User: The target is a bacterial GntR family transcriptional regulator.

Target sequence: MQFSDPRSIYLQLADAICDLILRGTYASAEKIPSVRELAGEAGVNPNTILRTVSHLTDQGILYNQRGVGTFVSENARETIMQQRKKTFLDEELTSFFKKIELLGIDFTDLAPLWSQWKAVRQEVRHENQ

Starting minibinder: MDFFELVLEYRDDFKDYASENGFDFDDMLEEADFSESDEAIERFFLQMFEDFLEEYFEEERRR

Here is the predicted structure of the unmutated complex.
């Protein structure tokens, strides 16, 4: 029996690092933990972290400063958001449409649900200020 | 300096070196992650990187 792996572990870790950047845990121009520190925290082989960091560096989300370490790029948040928007529009939206079609949910039924969701979310954010 | 941090520091130059020697840097890293016999693959990666560094700094000394 062969596992179907929709995502390699290094890609899942890359997404996790991007989430920390978007949440503000890693700020722009901030140094990220070393490869060994990240490997220990994630419980993975350091080579997996090398692959993860290299991947994010290729995307311009991270950069290396020789002799100092690896840092969050100045435009990392914008880059991450643009990539995630593209993925959503190209891939996830199609999957979403297929699901609501299968369930018999008409698109016009979603508008009030969306409005309600936004209203609740705005109320929660206001309380947490 | 730690080995993994050194790989990140010279990543772009090493990727070119590996390619010139017929190896893809990203494939080598991925194979090390998935191979149950990864000690041999890891040693090969380490040896290639050490050879790269030796050549890199030899050229720097001759400038």
């Amino acid at each position: 029996m062969q596992f179907s792996d929709p995502r390699s572990i290094y890609l899942q870790l890359a997404d996790a690092i991007c989430d920390l950047i978007l949440r503000g845990t890693y700020a722009s121009a901030e140094k990220i933990p070393s490869v060994r520190e990240l490997a220990g925290e994630a419980g993975v082989n350091p080579n997996t972290i090398l692959r993860t960091v290299s991947h994010l560096t290729d995307q311009g989300i991270l950069y290396n400063q020789r002799g100092v370490g690896t840092f969050v790029s100045e435009n990392a948040r914008e880059t991450i958001m643009q990539q995630r928007k593209k993925t959503f529009l190209d891939e996830e939206l199609t999957s979403f449409f297929k699901k609501i079609e299968l369930l018999g949910i008409d698109f016009t039924d979603l508008a009030p649900l969306w409005s309600q969701w936004k209203a609740v979310r705005q109320e929660v954010r206001h309380e947490n200020q | 300096m730690d080995f993994f941090e050194l790989v990140l520091e010279y990543r772009d130059d090493f990727k070119d070196y590996a390619s010139e020697n017929g190896f893809d840097f990203d494939d080598m890293l991925e194979e090390a992650d998935f191979s149950e016999s990864d000690e041999a693959i890891e040693r090969f990666f380490l040896q290639m990187f050490e050879d790269f560094l030796e050549e890199y700094f030899e050229e720097e000394r001759r400038r």

The structures and binding effects here are model predictions, so experiments might show something different.

What does the replacement D16E do in the binder?

Model: Predicted binding is essentially unchanged. Position 16, in the binder's first helix, makes no lasting contact with the target as either Asp or Glu, so lengthening the acidic side chain adds nothing at the interface. The starting sequence remains the best design so far.

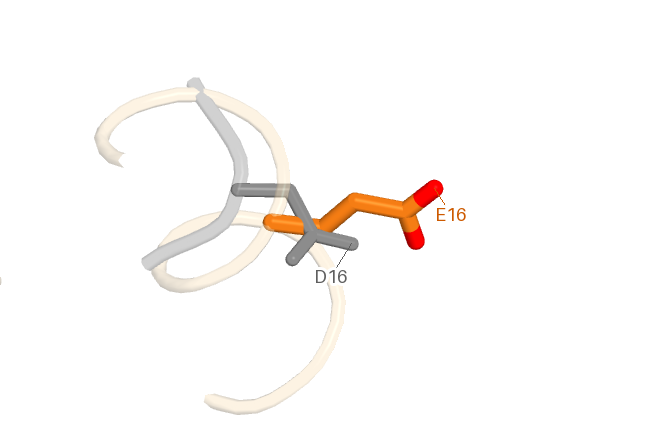
D16E, with the old side chain in gray and the new one in orange; target residues, blue in these close-ups, are too distant to appear here. Only one of the repeated predictions is pictured each time, with dashes for its possible hydrogen bonds; the discussion ignores those that don't recur across predictions.

User: How about R11S, in the same helix?

Model: The predicted effect is strongly negative, and the replacement is dropped. The binder's Arg11 hydrogen-bonds to the target's Ser54, lies against Ser54 and Thr57, and forms a salt bridge with Asp58. With Ser there, the binder has no reliable modelled placement. A short, neutral side chain probably cannot replace arginine's reach and charge.

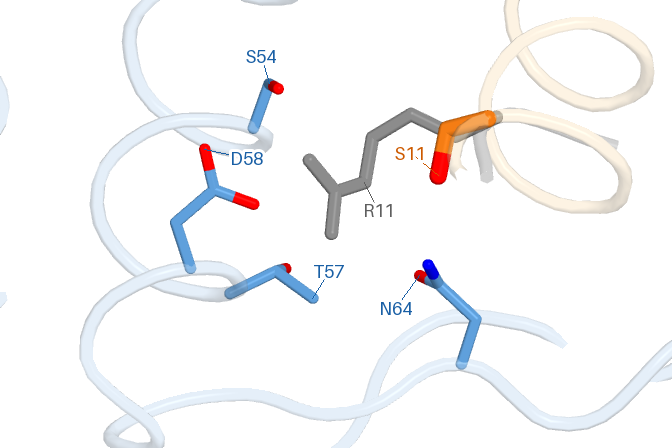
R11S beside the target's Ser54, Thr57, Asp58 and Asn64.

User: What happens with A18L/L46M?

Model: Predicted binding is stronger, and this becomes the best design so far. Neither position 18 in the binder's first helix nor position 46 in its third keeps contact with the target, before or after. Elsewhere, the binder's Phe45 comes to rest against the target's Leu50. The pair may adjust how the helices fit together, but neither replacement can be credited individually.

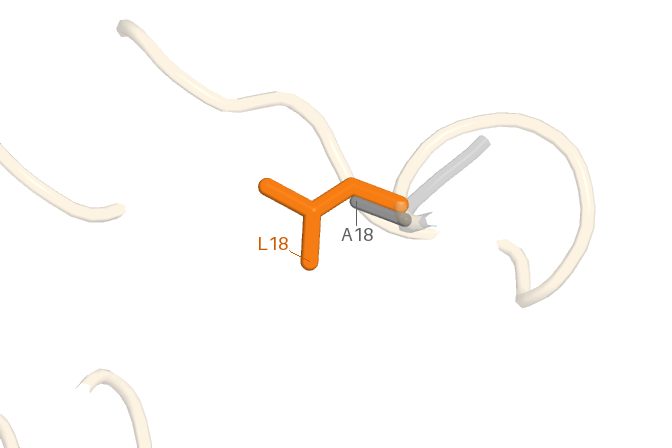
A18L, with no target residue near enough to be drawn.

User: And R11S on this new background?

Model: It has a negative predicted effect and is not kept. Ser11 loses Arg11's hold on the target's Ser54, Thr57 and Asp58. The binder's Lys15 picks up a hydrogen bond to Ser54, but that apparently falls short of making up the loss.

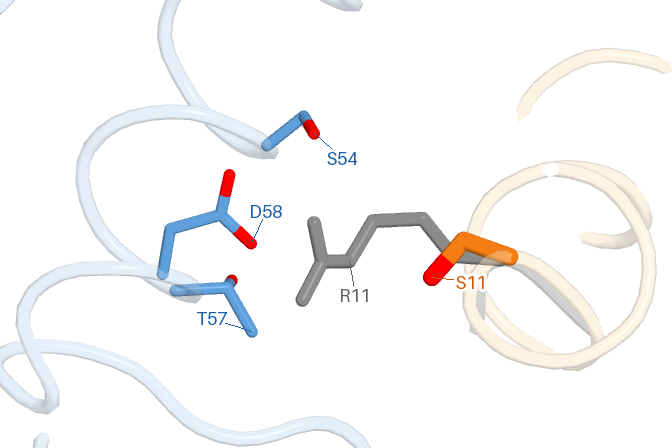
R11S with the target's Ser54, Thr57 and Asp58.

User: The binder's Asp26, in the second helix, sits near the target's Asp58. What does D26K do?

Model: Predicted binding is much weaker, so Asp26 stays. Reversing the charge might seem to relieve a repulsion, yet the variant has no dependable bound arrangement. The target's Arg51 is also nearby and could repel a lysine, though the contacts do not establish the cause.

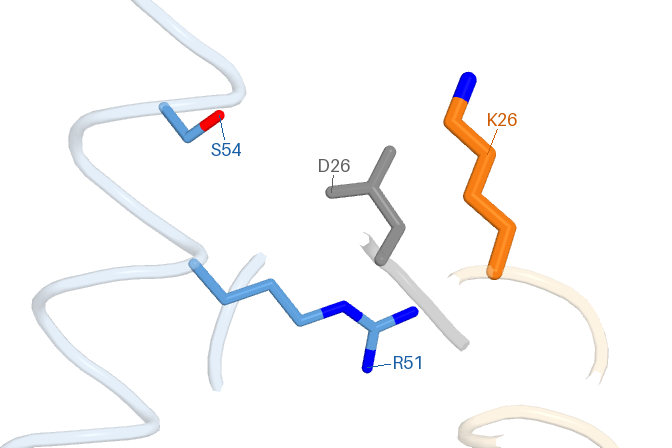
D26K overlaid on the earlier design's pose, near the target's Arg51 and Ser54.

User: What about D2R, in the loop at the binder's start?

Model: This weakens predicted binding and is set aside. Asp2 rests against the target's Arg36 and forms a salt bridge with it, whereas Arg2 brings two positive charges together, a likely reason for the decline. The binder's Asp33 gains contact with the target's Arg51, while its Glu5 loses contact with the target's Ser34.

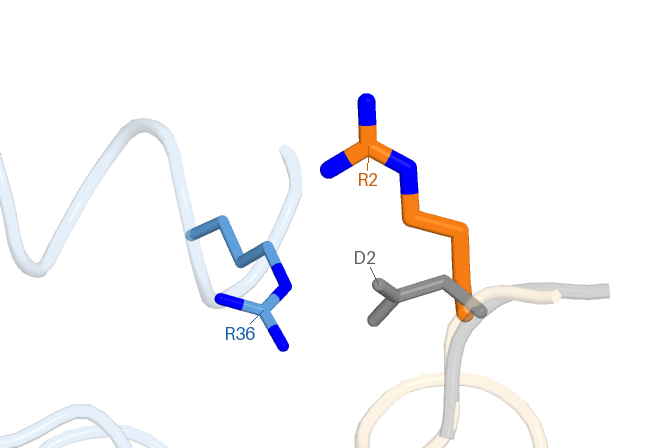
D2R next to the target's Arg36.

User: How does L29K fare?

Model: Its predicted effect is very negative, and Leu29 is retained. From the binder's second helix, that leucine nestles against the target's Asn47, Leu50 and Arg51. The Lys variant cannot be placed on the target with confidence. Lysine probably suits this spot poorly, bringing a positive charge beside both the nonpolar Leu50 and the positive Arg51.

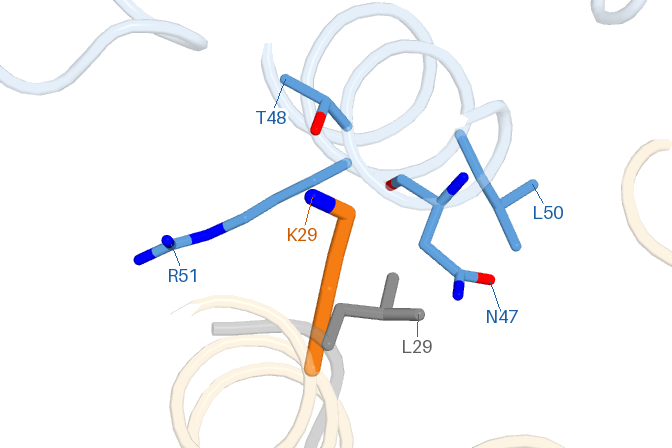
L29K superimposed on the earlier design's pose, with the target's Asn47, Thr48, Leu50 and Arg51.

User: What comes of F4Y/L29Y?

Model: Predicted binding is weaker, and the pair is discarded. In the binder's first helix, Tyr4 touches the target's Val35, Arg36 and Pro46 just as Phe4 does. Tyr29 keeps the target's Leu50 and Arg51 but loses Asn47. An added hydroxyl at position 4 or a bulkier ring at position 29 could be responsible; this round cannot separate them.

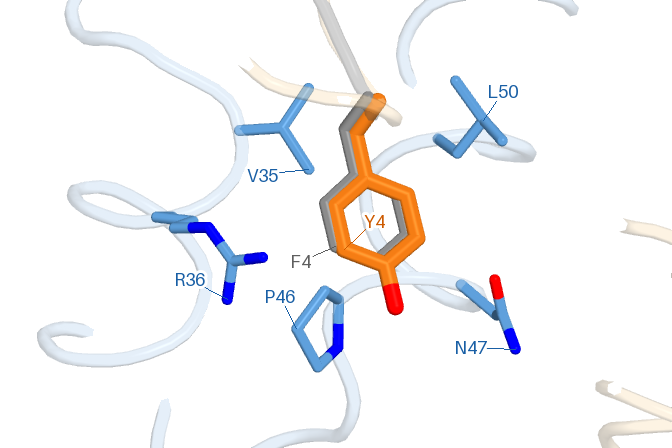
F4Y among the target's Val35, Arg36, Pro46, Asn47 and Leu50.

User: And L8F, in the first helix?

Model: The predicted effect is sharply negative, so Leu8 stays. It fits against the target's Leu50 and Val53, and with Phe in its place the binding arrangement becomes uncertain. Both side chains are hydrophobic, which suggests that shape matters: a broad, rigid ring may not fit where branched leucine does.

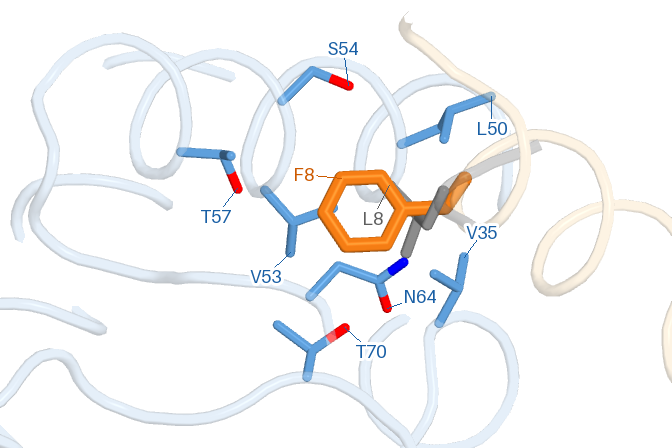
L8F with surrounding target residues, including Val35, Leu50, Val53 and Thr57.

User: What does E9L/L29Y give?

Model: Much weaker predicted binding, and neither replacement is carried forward. The binder's Glu9, in the first helix, lies along the target's Arg66, makes a backbone hydrogen bond with it, and hydrogen-bonds to the backbone of Gly67. Leu29 contacts the target's Asn47, Leu50 and Arg51. The double variant has no trustworthy pose. Leucine cannot hydrogen-bond through its side chain, so E9L may contribute, but L29Y also appears in the earlier unfavorable pair and neither is tested alone.

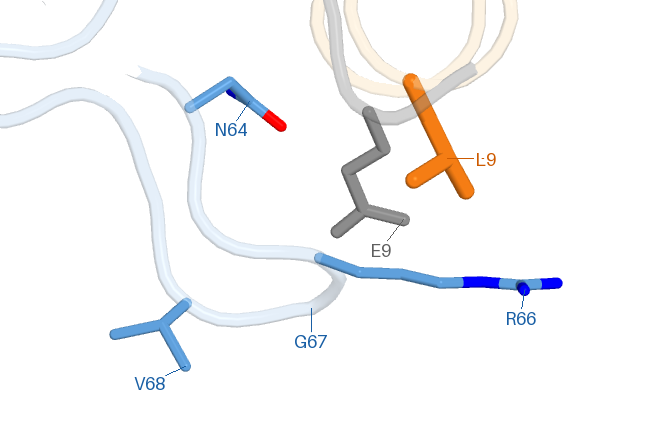
E9L beside the target's Asn64, Arg66, Gly67 and Val68.

User: What about L8F/F25P?

Model: Here the predicted effect is strongly negative, and the best design so far stands. The binder's Leu8 meets the target's Leu50 and Val53, while its Phe25 leans on the target's Ser54; the variant finds no convincing placement. Proline could disrupt the second helix, but L8F already causes a large decline by itself, so the share due to F25P is unknown.

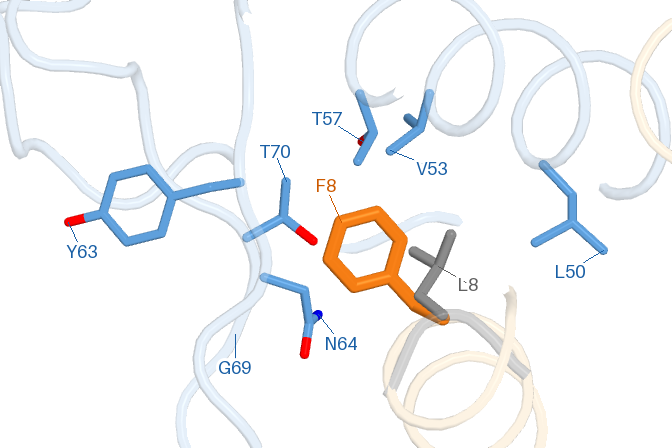
L8F laid over the earlier design's pose, near target residues including Leu50, Val53, Thr57 and Tyr63.

User: What is the effect of A32L, in the second helix?

Model: Predicted binding is much stronger, making this the best design so far. Ala32 only grazes the target's Asn47, whereas Leu32 sits against it and makes a backbone hydrogen bond with it. The binder's Phe4 also gains contact with the target's Leu50, and its Asp33 with the target's Arg51, although its Phe45 leaves Leu50. The larger side chain plausibly fills spare room and seats the binder more snugly.

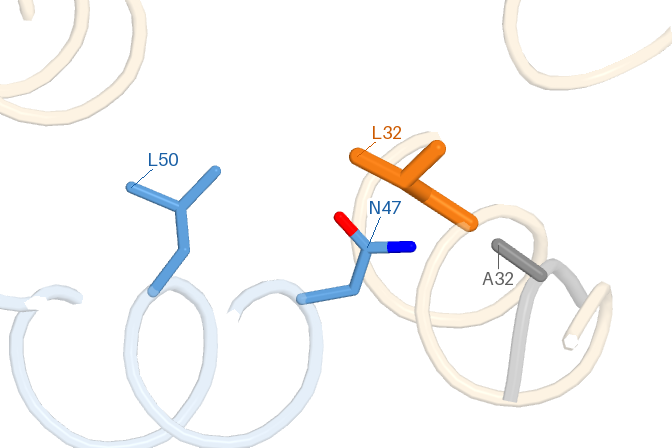
A32L alongside the target's Asn47 and Leu50.

User: With Leu32 in place, what does R11S do?

Model: It makes predicted binding weaker, and Arg11 is kept. Ser11 merely brushes the target's Asn64, giving up the contacts with Ser54, Thr57 and Asp58. Hydrogen bonds appear from the binder's Leu8 backbone to the target's Asn64 and from its Ser37 to the target's Asn45, but seem not to compensate. Arginine is favored over serine on every background tried.

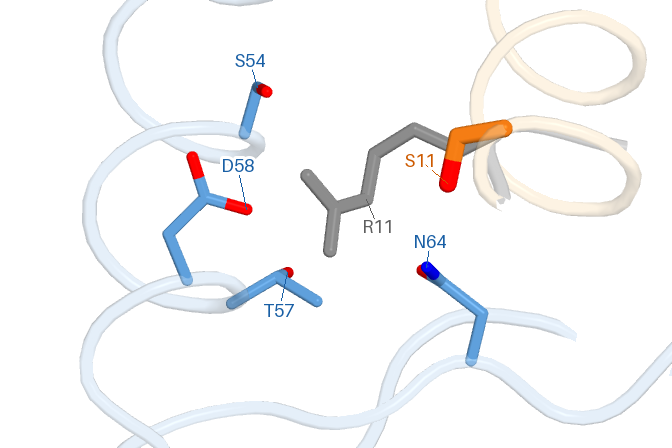
R11S near the target's Ser54, Thr57, Asp58 and Asn64.

User: How does F25T turn out?

Model: The predicted effect is heavily negative, so Phe25 remains. In this design it only skims the target's Ser54, yet the Thr variant has no reliable docked position. So slight a contact does not explain the result. The ring may support the binder's own fold, which a small, polar threonine would do less well.

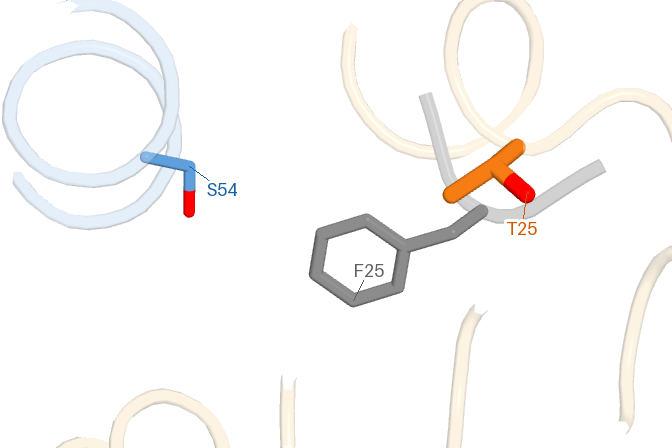
F25T with the target's Ser54.

User: And E36D, in the loop after the second helix?

Model: The predicted effect is neutral, and the best design so far keeps Glu36. Either acid makes only glancing contact with the target's Asn45, so side-chain length seems to matter little here. The binder's Ser37 gains a hydrogen bond to Asn45, while its Met1 loses contact with the target's Gly67.

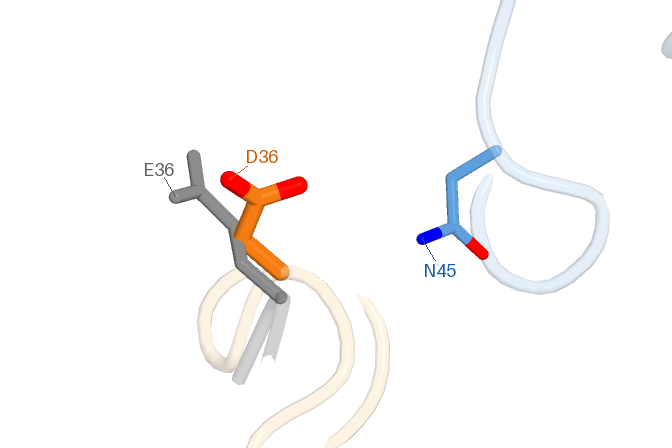
E36D close to the target's Asn45.

User: What happens with D2F?

Model: Predicted binding becomes far weaker, and the replacement is rejected. Phe2 has no steady contact with the target, so Asp2's salt bridge to the target's Arg36 goes unreplaced. The binder's Met1 also leaves the target's Gly67. Backbone hydrogen bonds form from the binder's Leu8 and Glu9 to the target's Asn64 and Arg66, respectively, without offsetting the decline.

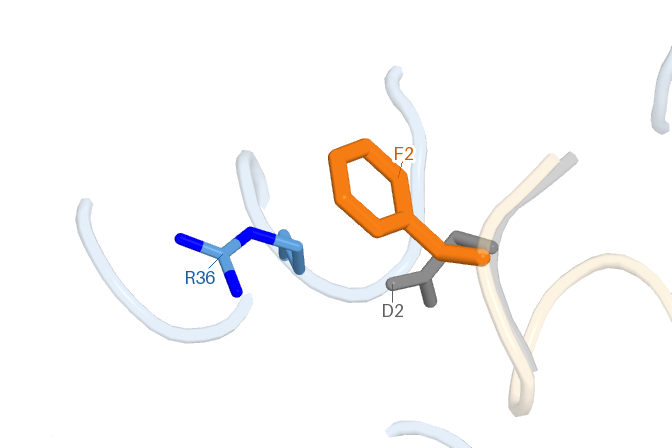
D2F beside the target's Arg36.

User: And D2Y?

Model: This too has a large negative predicted effect, leaving Asp2 in place. Tyr2 fails to engage the target's Arg36, the binder's Phe4 loses that residue as well, and its Met1 loses the target's Gly67, although its Glu9 gains a backbone hydrogen bond to the target's Arg66. Arg, Phe and Tyr all remove the negative charge at position 2, suggesting that the salt bridge matters. Why the rings fare worse than arginine is less clear.

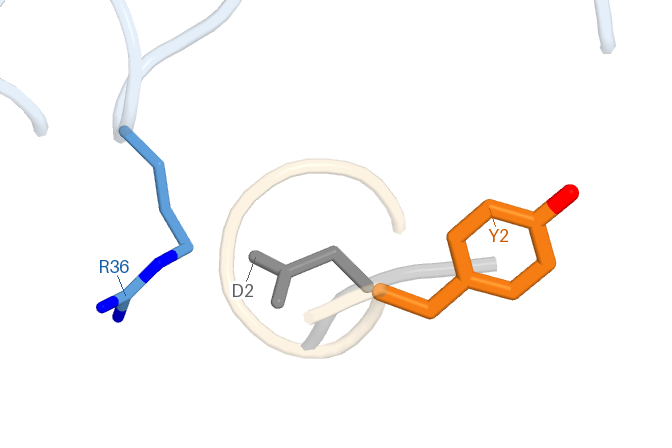
D2Y with the target's Arg36.

User: What does F34E do, in the second helix?

Model: The predicted effect is positive, and this becomes the best design so far. Phe34 hardly reaches the target's Arg51, whereas Glu34 forms a salt bridge with it. The gain probably comes from exchanging a ring that does little at the interface for a complementary charge.

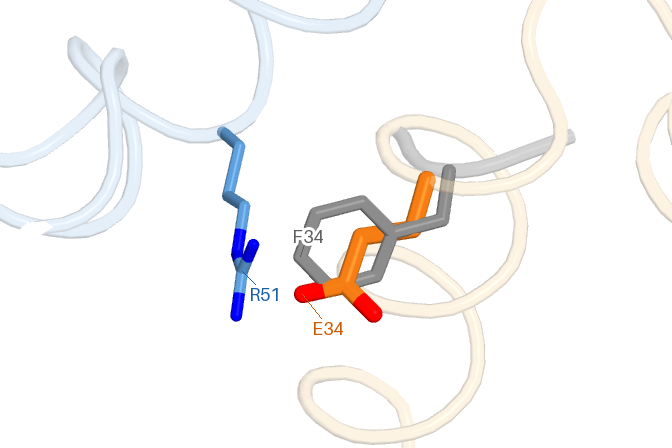
F34E next to the target's Arg51.

User: Which design is best overall?

Model: The one carrying A18L/A32L/F34E/L46M, whose predicted binding is much stronger than the starting design's and whose interface is modelled with confidence.

Final sequence: MDFFELVLEYRDDFKDYLSENGFDFDDMLEELDESESDEAIERFFMQMFEDFLEEYFEEERRR

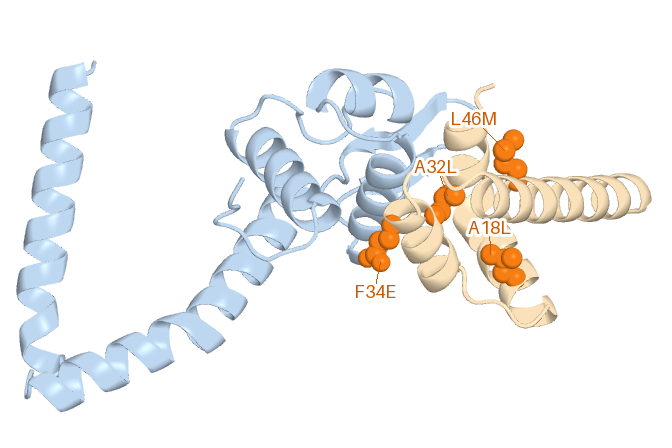
The whole final complex, with the target in pale blue, the binder in pale orange and the side chains that differ from the start as orange spheres.

User: What does this target want from a binder?

Model: The predictions favor a well-fitted hydrophobic center bordered by complementary charges. The binder's Phe4, Val7, Leu8 and Leu29 gather around the target's Leu50, with Phe4 extending to Val35 and Pro46, and Leu8 to Val53. Leucine at binder position 32 is preferred to alanine against the target's Asn47.

Around that center, the modelled interface pairs acids with the target's arginines: Asp2 with Arg36, Asp13 with Arg66, and Glu30, Asp33 and Glu34 with Arg51. The target's Asp58 takes the binder's positive Arg11 and Lys15, with Arg11 also reaching Ser54 and Thr57. The binder's Glu5 and Glu9 add hydrogen bonds to the target's backbone at Val35 and Gly67. Leu18 and Met46 are favored as a pair, despite making no steady target contact.

On the binder, the predictions argue against losing the acid at position 2, enlarging Leu8 to Phe, shortening Arg11 to Ser, exchanging Phe25 for Thr, or putting Lys at 26 or 29. Tyr29 is disfavored in both combinations tried, though its own effect is unresolved. Positions 16 and 36 accept either Asp or Glu with little change in predicted binding.